Scientist: The target is a carrier domain-containing protein from Kibdelosporangium sp. MJ126-NF4.

Target sequence: MTDAELAELLLAVGVEPPANPELFDKSFDDLGIESLAQAELASRLDDRYGVDLEEWLEPETTPNEMRRQVAEKMKASTV

Starting minibinder: SLSLKEKYEIVAYYLKNVIPKMPNNPERDKEIFELIEELEKDEEYKDKGERARILLKKMIERRRRRAREEEEKELNQ

Colleague: Every structure and outcome here comes from a computational prediction, not an assay.

Scientist: Does the binder substitution Y8F increase predicted binding, decrease it or leave it unchanged?

Colleague: Essentially unchanged, so the starting design remains our template. Y8, in the binder's first helix, hydrogen-bonds to target E34 and rests against target L36. Phenylalanine gives up the hydrogen bond but keeps the packing, suggesting that the ring matters more than the hydroxyl.

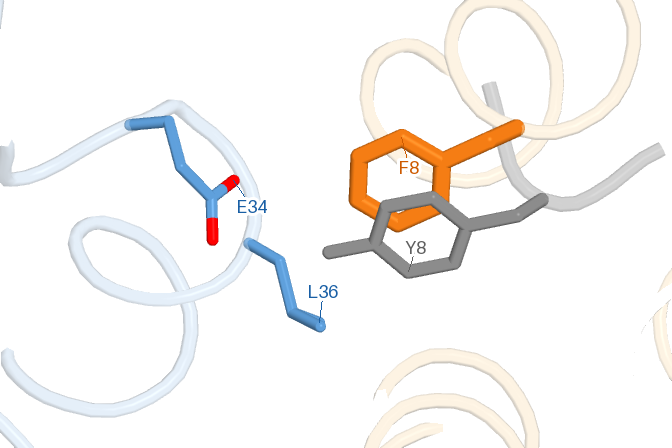
Y8F beside target E34 and L36, with the old side chain gray, the new one orange and target residues blue. Only one of the repeated predictions is pictured each time, with dashes for its possible hydrogen bonds; the text follows the consensus of the predictions, so the two can differ.

Scientist: Would A52E tighten or loosen the modelled grip?

Colleague: Loosen it greatly. A52, in the binder's third helix, only grazes target L36, and the variant cannot be placed confidently. A larger, charged side chain probably fits poorly beside that leucine on an already acidic surface.

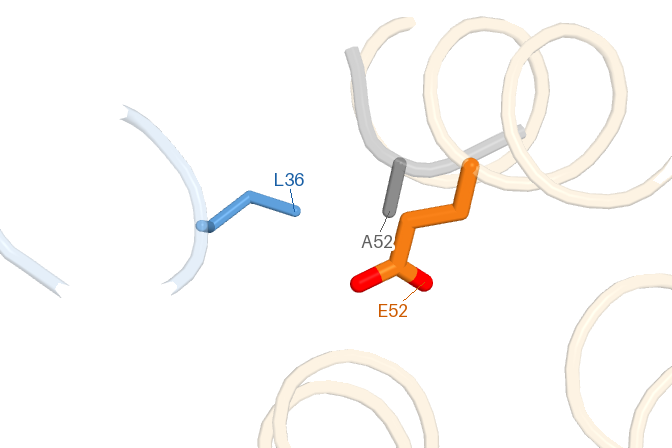
A52E near target L36.

Scientist: Is R51L+A52L+R65K a predicted improvement over the template?

Colleague: No, it's a long step backward, with no reliable binding arrangement. In the template, binder R51 forms a salt bridge with target E40, packs against L36 and hydrogen-bonds to the V13 backbone, while binder R65 pairs with target D46. Leucine cannot make R51's polar contacts, but the other substitutions may share the blame.

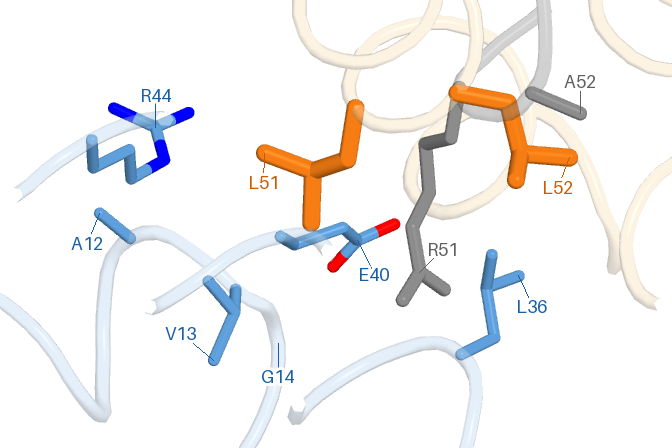
R51L and A52L among target residues including V13, L36 and E40.

Scientist: How would you classify the effect of K21R+R51N+L55Y?

Colleague: Predicted binding decreases sharply, and the binder's position becomes uncertain. Asparagine is probably too short to replace R51 at target E40, and tyrosine may crowd target A39 and E40, where binder L55 sits. Binder K21 has no steady partner in this template. The effects can't be separated.

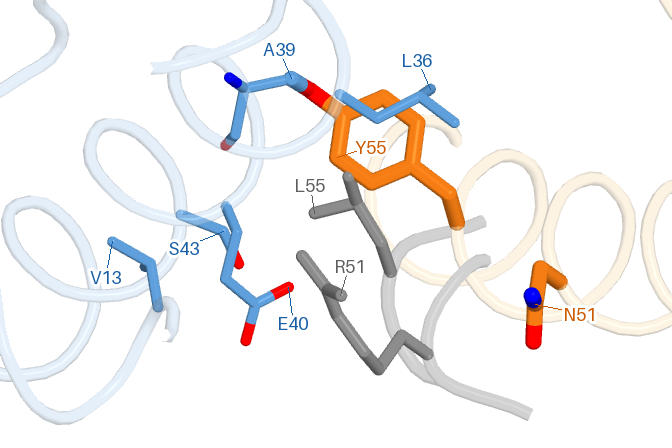
L55Y and R51N near target V13, L36, A39 and E40.

Scientist: Would R62K tighten or loosen the grip?

Colleague: Tighten it, by prediction, and this variant becomes the template. In the third helix, lysine keeps arginine's salt bridges to target D46 and E54 while shedding its packing against them. Binder K21 also settles against target E55. The slimmer cation may fit better between these carboxylates.

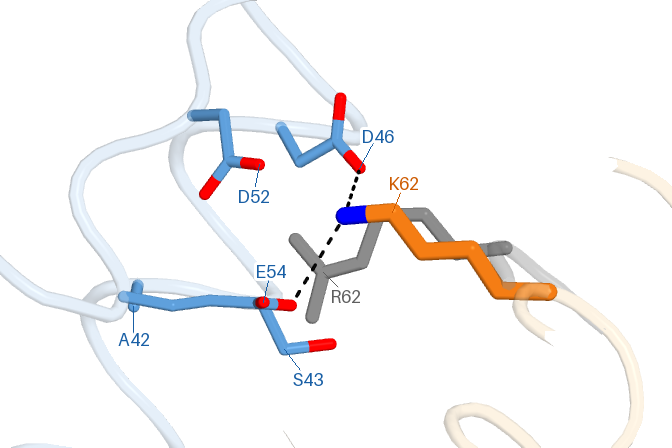
R62K near target D46, D52 and E54.

Scientist: Does L55V improve on this template?

Colleague: No, it's predicted to be on par, and the template stays. Valine covers target A39 and E40 as leucine does, so a smaller hydrophobic group seems sufficient. Elsewhere, gains and losses include a new bridge from binder K62 to target D52 and a lost hydrogen bond from binder K58 to target S43.

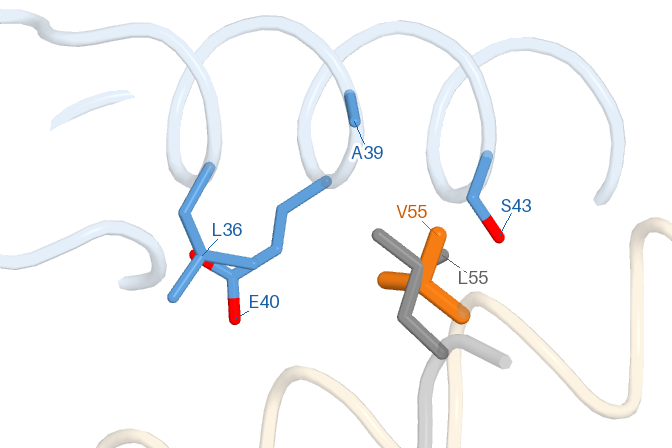
L55V beside target L36, A39, E40 and S43.

Scientist: Which way does K16S+P20Y+R66Y move binding?

Colleague: It decreases in the prediction. Binder K16 lies along target S35, Q38, A39 and L57 and hydrogen-bonds to the L57 backbone, whereas serine reaches only S35. Binder Y20 adds contacts with target E55 and the E54 backbone, and binder Y66 trades a bridge to target D52 for a hydrogen bond to D46. The additions apparently don't repay the losses.

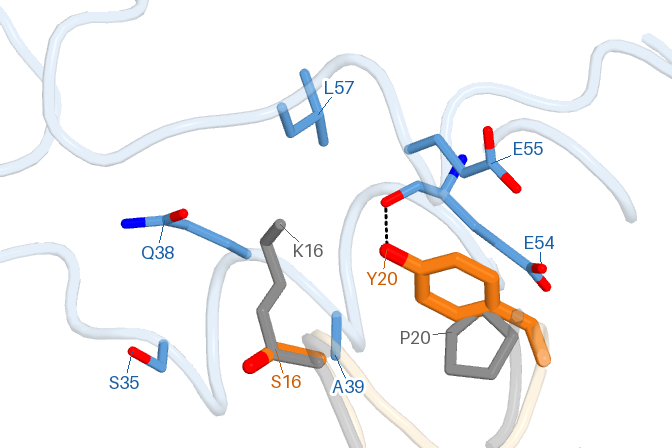
K16S and P20Y near target S35, Q38, A39, E54, E55 and L57.

Scientist: Would Y8R make the hold tighter or looser?

Colleague: Looser, as modelled. Arginine forms a salt bridge with target E34, but both it and binder R51 lose their packing against target L36. Since phenylalanine is tolerated, covering that leucine seems more valuable than pairing with the glutamate.

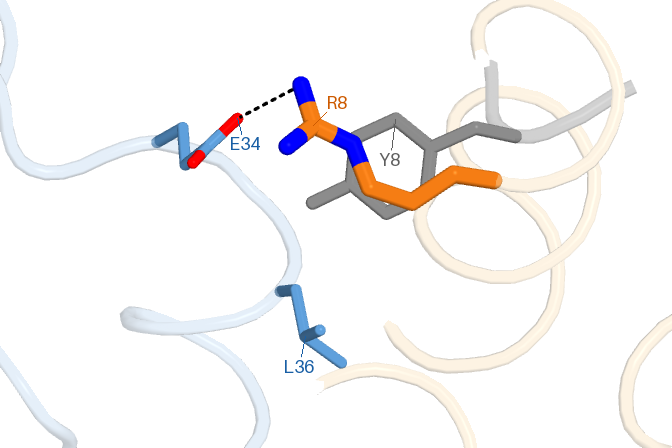
Y8R beside target E34 and L36.

Scientist: Is R28I an improvement?

Colleague: No, predicted binding is about level, so it isn't kept. This position is in the binder's second helix, and neither side chain makes lasting contact with the target.

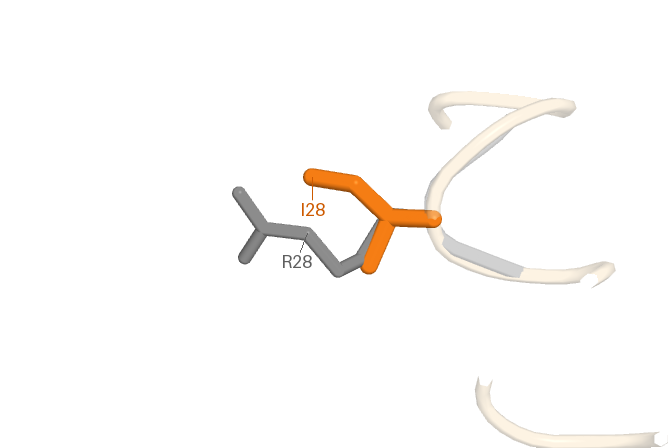
R28I, with no target residue close enough to draw.

Scientist: Does Y8L+L15I+K62R increase binding, decrease it or leave it unchanged?

Colleague: The prediction is a decrease. Binder L8 only brushes target E34 and L36, which tyrosine packs against, and position 15 stays marginal. Binder R62 keeps the bridge to target D46 but not E54. Either loss could contribute, despite new contacts from binder A12 and K16.

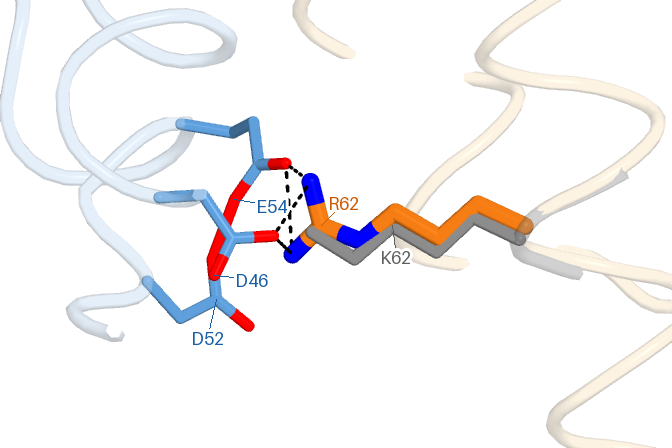
K62R near target D46, D52 and E54.

Scientist: Would L55D strengthen or weaken the grip?

Colleague: Weaken it severely in the prediction, leaving no dependable placement. Aspartate would put a negative charge where leucine packs against target A39 and E40, probably sacrificing hydrophobic contact and repelling the glutamate.

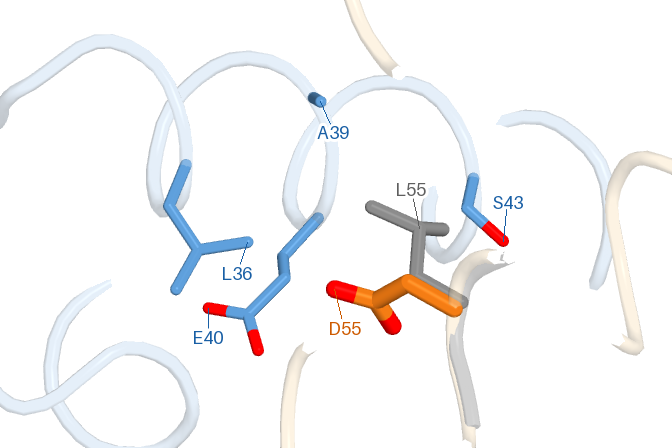
L55D laid onto the template's pose, beside target L36, A39, E40 and S43.

Scientist: Is D29Y better than the template?

Colleague: Yes, a predicted improvement, and it becomes the new template. Neither residue at this second-helix position steadily touches the target, yet binder K62 gains a bridge to target D52, and binder R63 gains one to E54. Removing a negative charge may help against an acidic target, but any such effect is indirect.

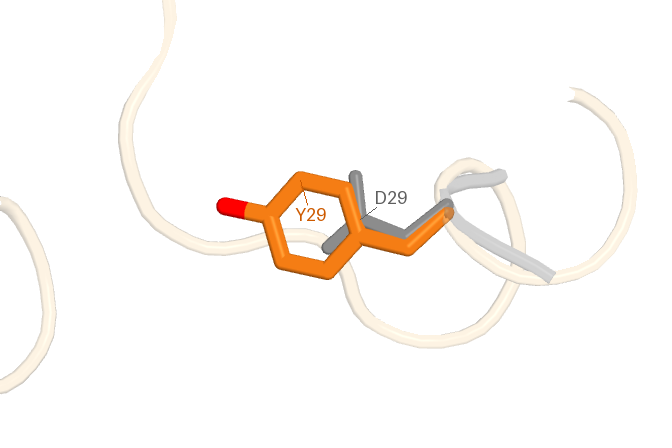
D29Y, with no target residue close enough to draw.

Scientist: How do you classify K21H?

Colleague: Computed binding is decreased. Both side chains lie against target E55, so the contacts don't explain it. Perhaps the mostly neutral histidine lacks lysine's attraction to nearby acids.

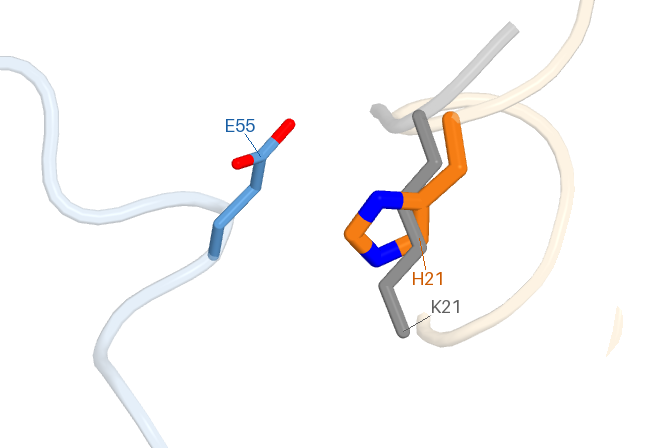
K21H beside target E55.

Scientist: Would P26E+I32L+L55V tighten or loosen the hold?

Colleague: It's expected to tighten it, and all three substitutions enter the template. Binder positions 26 and 32, in the second helix, make no steady target contact, and V55 still packs against target A39 and E40. Some contacts even disappear, including binder R51's hydrogen bond to target V13, so the interface offers no clear explanation. L55V alone is neutral in an earlier template, which hints at a role for the second helix without proving it.

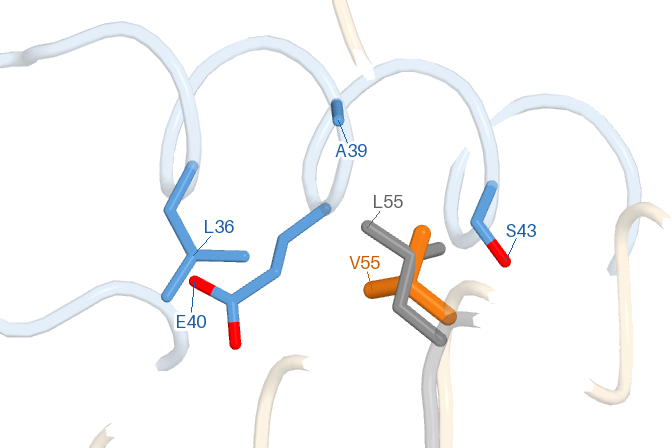
L55V near target L36, A39, E40 and S43.

Scientist: Is R28I+D47E+K62R an improvement?

Colleague: No, it's a predicted step backward. Binder positions 28 and 47 have no steady target partners. Binder R62 bridges target D46 and E54 and gains a hydrogen bond to S43, but loses lysine's bridge to D52. That fits a preference for lysine, although this variant doesn't isolate it.

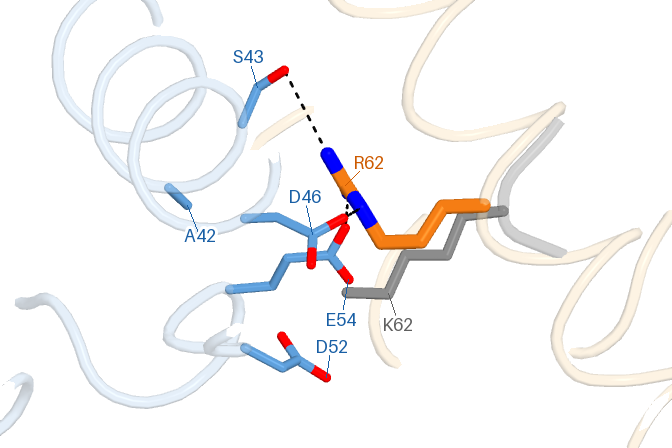
K62R among target S43, D46, D52 and E54.

Scientist: What is the effect of M59F on binding?

Colleague: A large predicted decrease, so the template stands. Binder M59, in the third helix, just skims target E54. Phenylalanine packs against that glutamate, and binder R63's bridge to it disappears. The ring may obstruct the charge pairing, a cost that contacts regained by binder K48 and R51 apparently don't offset.

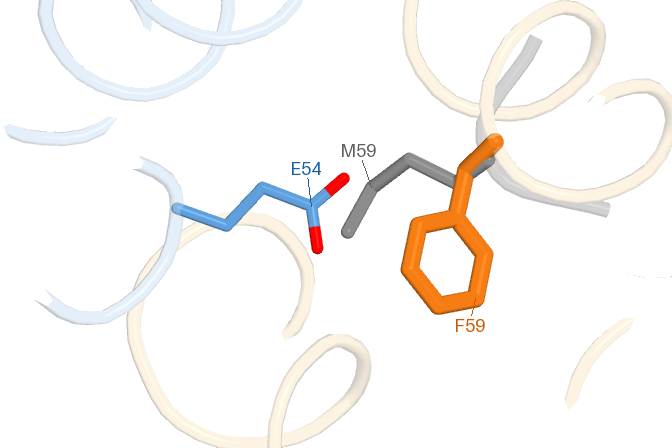
M59F beside target E54.

Scientist: Which design is best overall?

Colleague: The one carrying P26E+D29Y+I32L+L55V+R62K. Its predicted binding is far better than the starting design's, and its interface is modelled confidently.

Its sequence is: SLSLKEKYEIVAYYLKNVIPKMPNNEERYKELFELIEELEKDEEYKDKGERARIVLKKMIEKRRRRAREEEEKELNQ

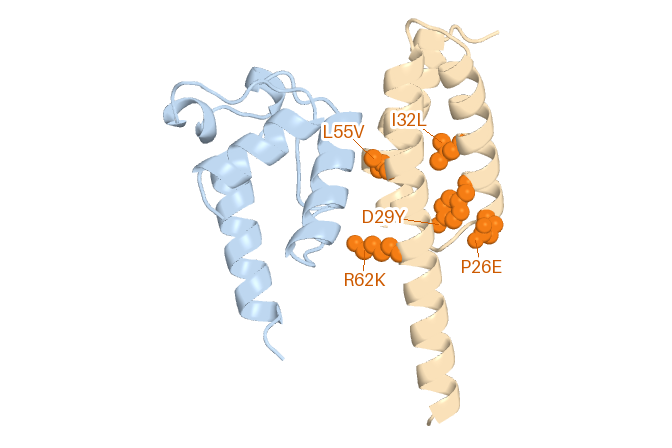
The final complex, with the target pale blue, the binder pale orange and side chains that differ from the start as orange spheres.

Scientist: What does this target want from a binder?

Colleague: The predictions favor compact hydrophobic contact around target L36 and A39, flanked by positive charges. On the binder, that means an aromatic ring at 8, alanine at 12 and 52, and leucine or valine at 55. Binder R51 pairs with target E40, and binder K16 reaches along target S35, Q38 and L57, though both are changed only in combinations.

For the acidic patch, they favor lysine over arginine at binder position 62, facing target D46, D52 and E54, and lysine over histidine at 21, beside target E55. Binder K58, R63 and R66 complete the pairing with target D47, E54 and D52, respectively.

They disfavor acids at binder positions 52 and 55, phenylalanine at 59, and trading the ring at 8 for a salt bridge. The binder's second helix also deserves attention, since a substitution there can improve predicted binding without touching the target.